# Reading a nanobody interface through its substitutions

The target is plasmid stabilization protein: MDIELTNFFKKKAQKLIKKDPSLNSALKKQINLFRSNPFYPSLHLHKLQGKRSEQYAIKIKSDLRALSIKSMDKKDTYIFFDLVTHDEY

The starting nanobody, numbered sequentially like the target, is: EVQLVESGGRLVRTGGSLRLSCAASGSVSSIRYMGWFRQAPGKEREVVALIYVGNGDTWHADFVKGRFTISRDNAKNTVYLQMNSLKPEDTAVYYCAALNRRTLQWYWGQGTQVTVSS

All structures and binding effects described here come from prediction, not experiment.

## 1. W106→H

The starting nanobody is our first reference, the best design so far. Its CDR3 residue W106 rests against target I69. Can histidine's smaller ring do the same job?

Result: The substitution is predicted to diminish binding. The mutant has no reliable placement on the target, but histidine probably offers too little nonpolar surface.

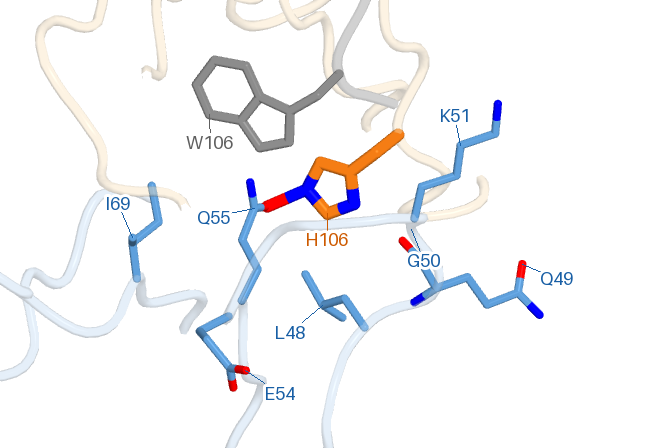
W106→H, with the old side chain gray, the new one orange, and target residues including L48, Q55 and I69 blue. Dashes in these pictures mark polar contacts in a single prediction; only those that persist from model to model count as bonds in the text.

## 2. W59→R

In CDR2, W59 touches target E4 and I79 and hydrogen-bonds to E4. What happens with a positive arginine beside that glutamate?

Result: Predicted binding diminishes, and the mutant's position is uncertain. Any attraction to E4 apparently fails to replace the broad ring's packing.

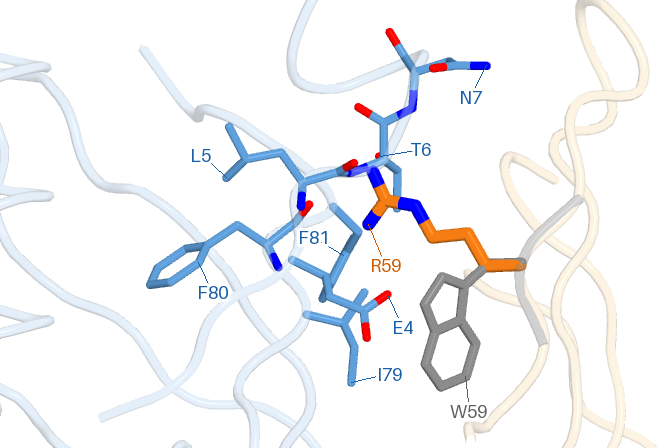
W59→R overlaid on the reference pose, near target E4, T6 and I79.

## 3. L104→M

L104 in CDR3 nestles among target R52, L67 and Y89, while its backbone hydrogen-bonds to target Q55. Does flexible methionine suit this spot?

Result: Methionine is predicted to diminish binding. Its contacts are unresolved, though branched leucine may fit better than a longer, more mobile chain.

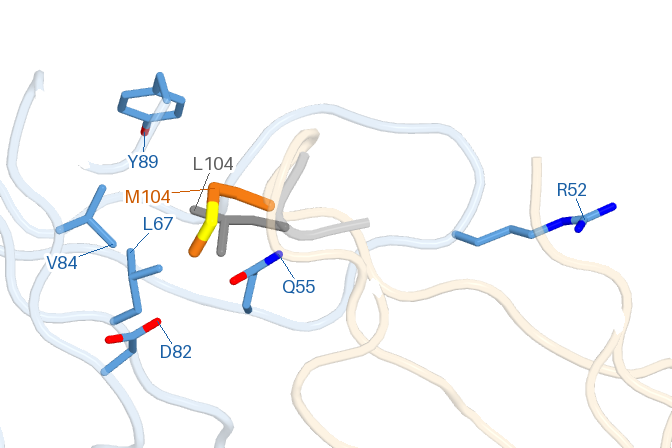
L104→M among target R52, Q55, L67 and Y89.

## 4. W59→F

Phenylalanine keeps an aromatic ring where the binder's W59 meets target E4 and I79. Is that enough?

Result: Binding is predicted to diminish sharply, and no dependable complex emerges. Taken with the arginine mutant, this suggests that the site needs tryptophan's combination of a large ring and a hydrogen-bond donor.

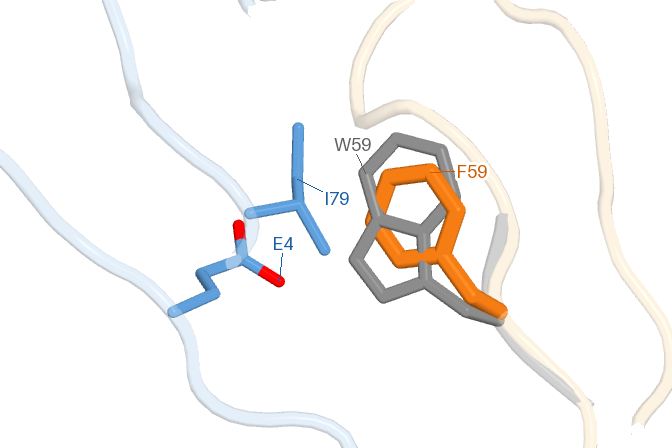
W59→F overlaid on the reference pose, beside target E4 and I79.

## 5. L50→Y

CDR2's L50 makes a hydrophobic contact with target I69. How does the larger tyrosine fare?

Result: Tyrosine greatly diminishes predicted binding. Crowding or a buried hydroxyl could be responsible, but the modelled arrangement is too uncertain to tell.

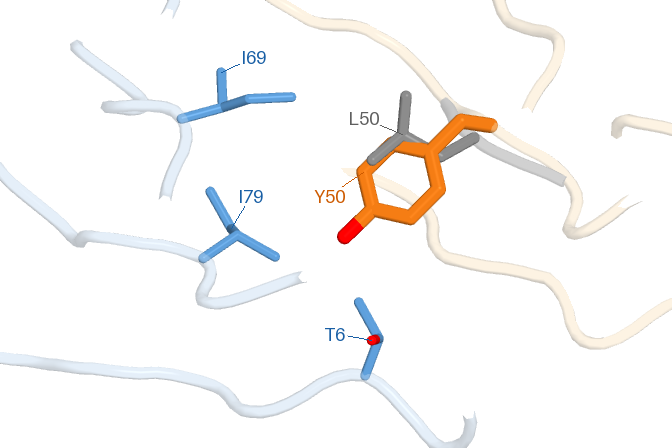
L50→Y overlaid on the reference pose, near target T6, I69 and I79.

## 6. R32→Q

R32 in CDR1 touches target F8 and forms a salt bridge with target D82, but also lies near the target's positive K12. What does neutral glutamine change?

Result: Predicted binding is essentially unchanged, so the reference keeps R32. Glutamine hydrogen-bonds to D82, and relief from K12's repulsion may offset the lost salt bridge and F8 contact.

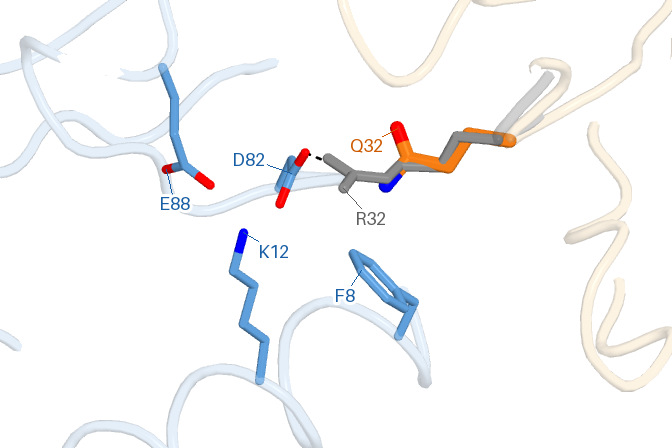
R32→Q with target F8, K12, D82 and E88.

## 7. L104→F

Back in CDR3, L104 sits against target R52, L67 and Y89. Would an aromatic ring suit these neighbors?

Result: Phenylalanine is predicted to diminish binding, with no clear docking geometry. Since methionine also falls short, shape seems to matter beyond hydrophobicity.

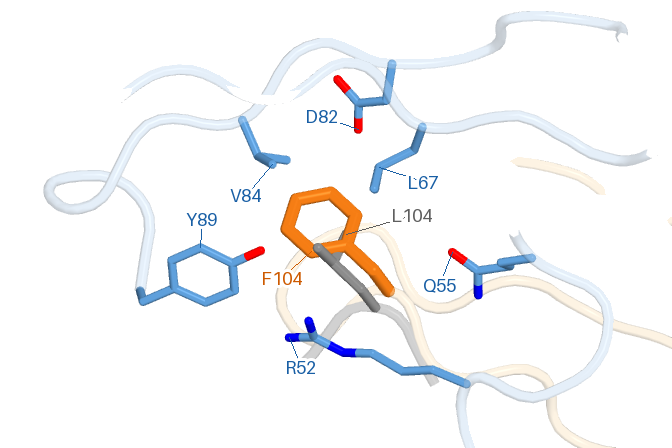
L104→F among target R52, L67, V84 and Y89.

## 8. Q105→D

Q105 in CDR3 leans on target K51. What follows from a shorter, negative aspartate?

Result: Aspartate is predicted to boost binding, and this mutant becomes the reference. D105 only grazes target Q49 and forms no salt bridge with K51. Elsewhere, binder Y33 gains contact with target D82 but loses its hydrogen bond to target T6, and binder E46 meets target M72. These and other mixed shifts do not clearly explain the gain.

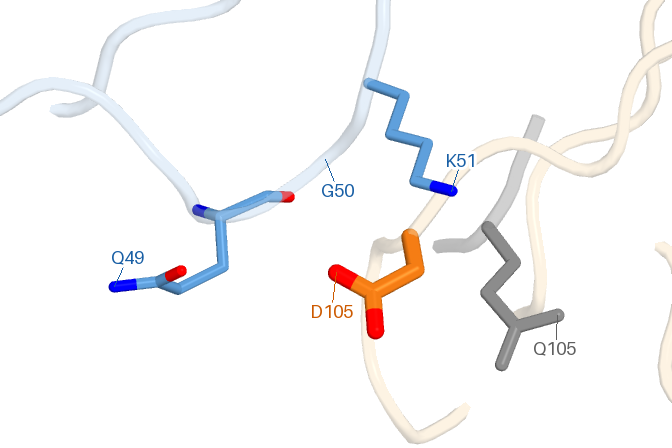
Q105→D beside target Q49, G50 and K51.

## 9. L99→I

CDR3's L99 presses against F81 on a target strand. Can its isomer, isoleucine, stand in?

Result: The swap is predicted to diminish binding severely, leaving no trustworthy pose. Branching closer to the backbone may spoil the fit against F81 or alter the loop.

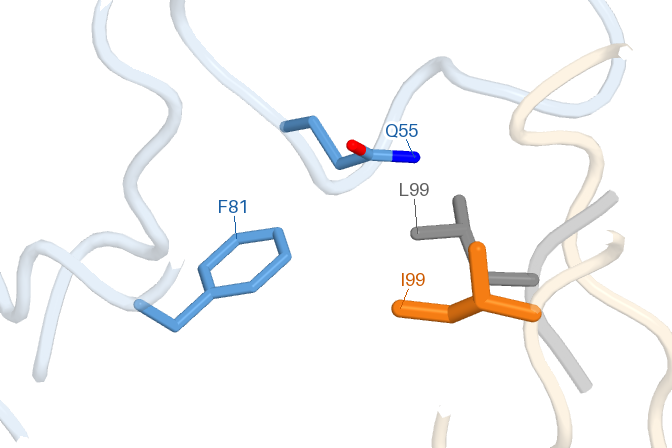
L99→I near target Q55 and F81.

## 10. L50→D

In the current reference, the binder's L50 touches target F81. How is aspartate received here?

Result: Modelled binding diminishes steeply, and the mutant cannot be placed with confidence. Burying a charge against a hydrophobic surface is probably costly.

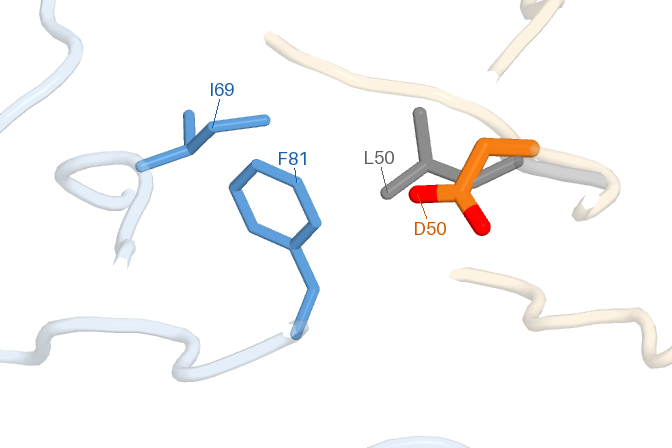
L50→D overlaid on the reference pose, beside target I69 and F81.

## 11. D105→H

The binder's D105 makes only glancing contact with target Q49. Does a histidine there make a difference?

Result: Histidine is predicted to diminish binding greatly. No reliable structure emerges, and aspartate's faint contact does not explain so large an effect.

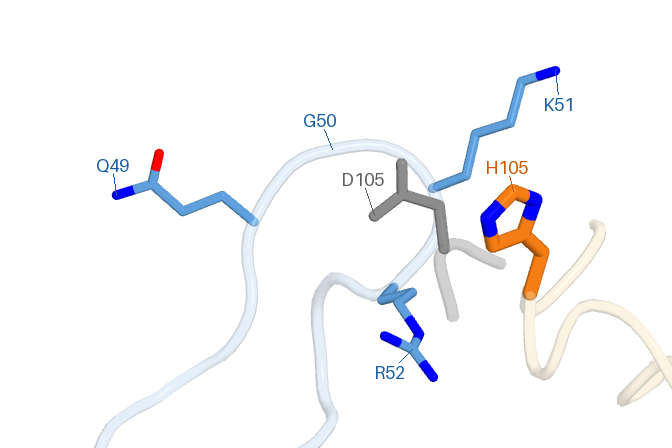
D105→H near target Q49, G50, K51 and R52.

## 12. Y52→T

Y52 in CDR2 lies against F8 on a target helix. What if the smaller threonine takes its place?

Result: Expected binding diminishes markedly. The new contacts are uncertain, but threonine likely lacks the reach and flat surface to cover F8.

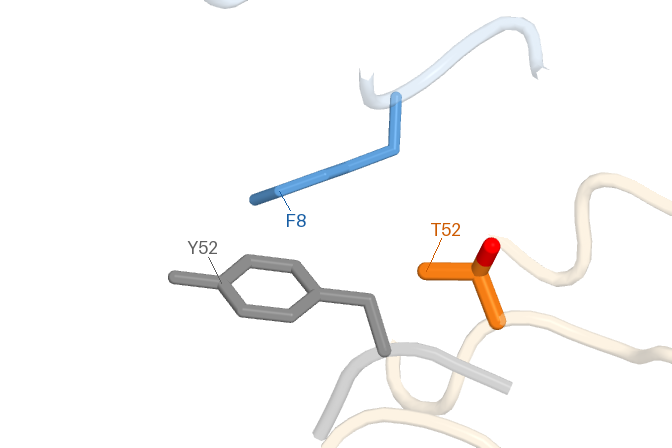
Y52→T beside target F8.

## 13. R32→L

The binder's R32 now forms salt bridges with target D82 and E88, still close to target K12. How does nonpolar leucine compare?

Result: Leucine strongly diminishes predicted binding and leaves the pose in doubt. Neutral glutamine is tolerated in the starting design, so the likelier problem is leaving these acidic residues without a polar partner.

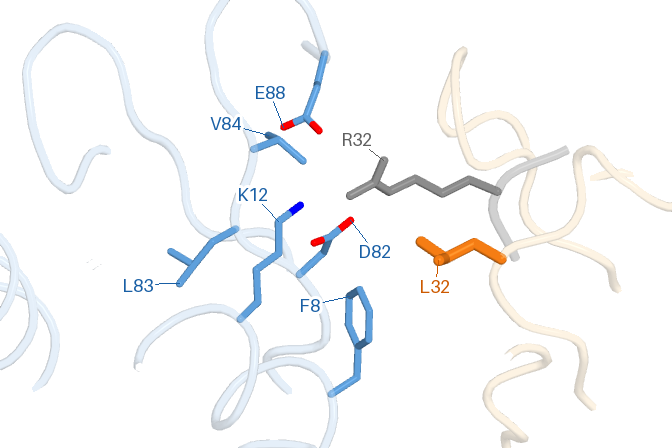
R32→L with target F8, K12, D82 and E88.

## 14. Y33→W

Y33 in CDR1 contacts target F8, F81 and D82 and hydrogen-bonds to the backbone of F81. What does tryptophan's double ring do here?

Result: Tryptophan is predicted to boost binding substantially, and it joins D105 in the new reference. W33 keeps the same neighbors but hydrogen-bonds to D82 instead. Binder D57, R102 and W106 gain contacts with target F8, Y89 and F81, respectively, while binder L104 loses its backbone bond to target Q55. The broader ring plausibly fills this aromatic patch better while still donating a hydrogen bond.

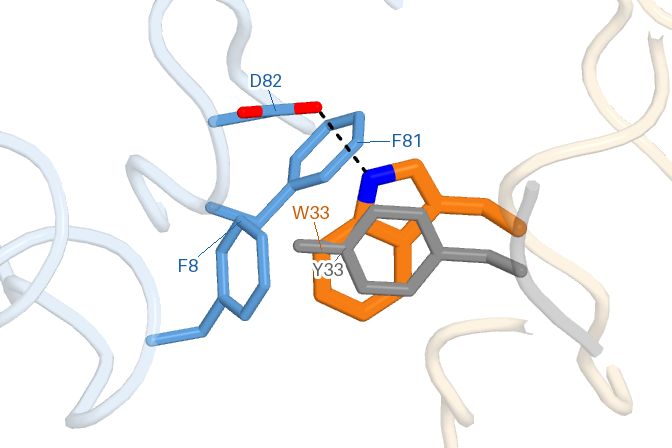
Y33→W among target F8, F81 and D82.

## 15. D57→S

CDR2's D57 now touches target F8 and forms a salt bridge with target K11. Can a small, neutral serine serve?

Result: Binding is predicted to diminish. Serine merely brushes F8, and the missing bridge to K11 probably accounts for the loss, even though binder R32 gains bridges to target D82 and E88.

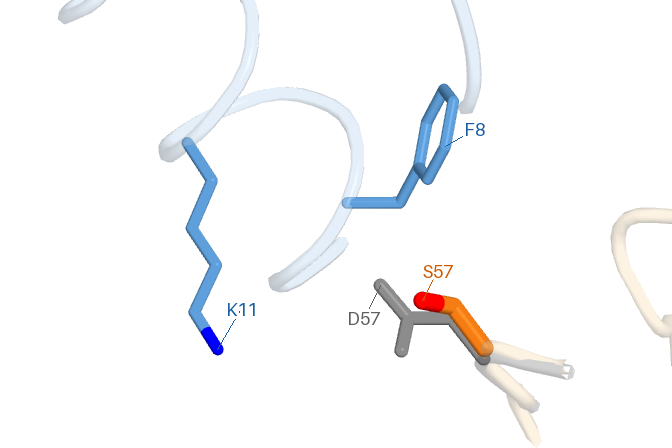
D57→S beside target F8 and K11.

## 16. D105→R

The binder's D105 still just skims Q49 in a target loop. What comes of reversing its charge with arginine?

Result: Arginine boosts predicted binding and is carried forward with W33 as the reference. R105 makes fuller contact with Q49, perhaps through its longer reach. Yet both aspartate and arginine improve on their predecessors while histidine does not, so no simple rule of charge or size explains this position.

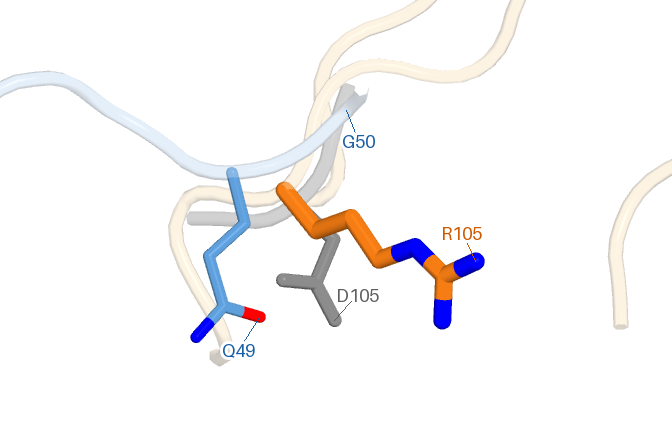
D105→R beside target Q49 and G50.

## 17. L50→Y

With W33 and R105 in place, the binder's L50 touches both I69 and F81 of the target. How does tyrosine fare in this setting?

Result: Once more it is predicted to diminish binding sharply, with no well-defined complex. Together with aspartate's result, this points to a snug, nonpolar space.

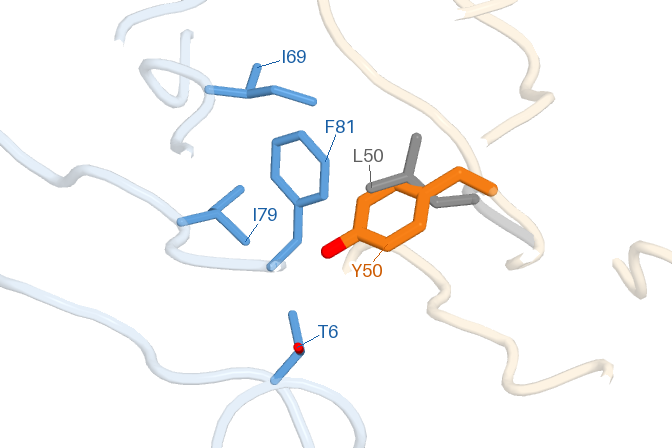
L50→Y overlaid on the reference pose, near target T6, I69, I79 and F81.

## 18. W33→M

The binder's W33 lies against target F8, F81 and D82, hydrogen-bonding to the last. Can methionine fill this role?

Result: Computed binding diminishes greatly. M33 retains only the F81 contact. Binder L104 and W106 also lose touch with target L48, and W106 loses its backbone hydrogen bond to target Q49, although binder R32 gains salt bridges. A ring bearing a hydrogen-bond donor, as in tyrosine or tryptophan, appears to anchor this region.

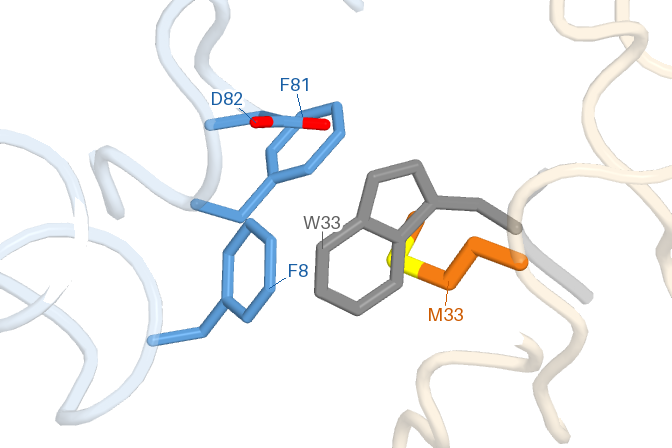
W33→M among target F8, F81 and D82.

## 19. D57→W

The binder's D57 pairs with target K11 and rests on target F8. What happens with a large aromatic side chain instead?

Result: Tryptophan is predicted to diminish binding, so D57 stays. W57 contacts target N7 and F8 but, like serine, cannot form the salt bridge, which seems worth more than the added packing.

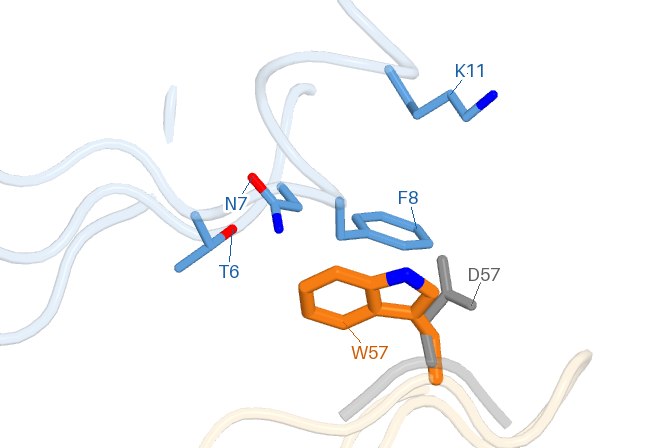
D57→W near target T6, N7, F8 and K11.

## The final design and what the target wants

The best design carries Y33→W/Q105→R, which is predicted to boost binding greatly over the start: EVQLVESGGRLVRTGGSLRLSCAASGSVSSIRWMGWFRQAPGKEREVVALIYVGNGDTWHADFVKGRFTISRDNAKNTVYLQMNSLKPEDTAVYYCAALNRRTLRWYWGQGTQVTVSS

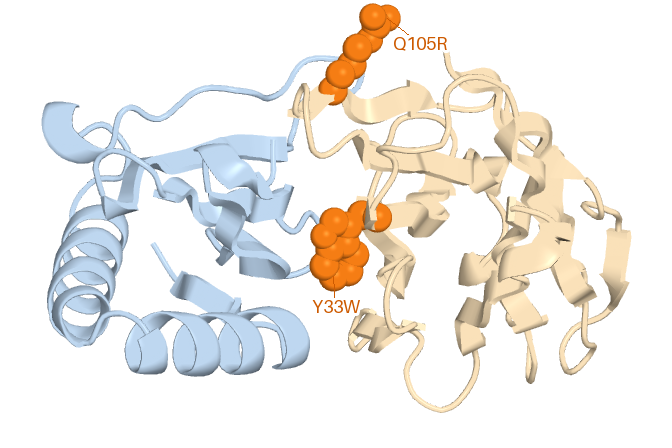
The whole final complex, with the target pale blue, the binder pale orange and the side chains of Y33→W/Q105→R as orange spheres.

The predictions favor a binder that closely covers the target's F8, I69 and F81. Tryptophan does best at binder position 33, where it spans F8 and F81 and hydrogen-bonds to target D82. Around it, the preferred binder residues are aromatic Y52 against F8, compact L50 against I69 and F81, and L99 against F81. Binder L104 and W106 extend the nonpolar contact to target L48, with L104 also reaching target L67 and Y89.

The favored polar contacts combine bonding with packing: binder W59 with target E4 and I79, and acidic binder D57 with target K11 and F8. Arginine is the preferred residue at binder position 105, beside target Q49, though the reason is unclear. Binder position 32 appears best kept polar, even though R32 is not among the final contacts.

The predictions argue against bulk or charge at binder position 50, leucine at 32, histidine at 105, and giving up the large rings at 33, 52, 59 and 106. Even conservative replacements for the leucines at 99 and 104 are expected to diminish binding, which suggests that this surface needs the right shape as much as hydrophobicity.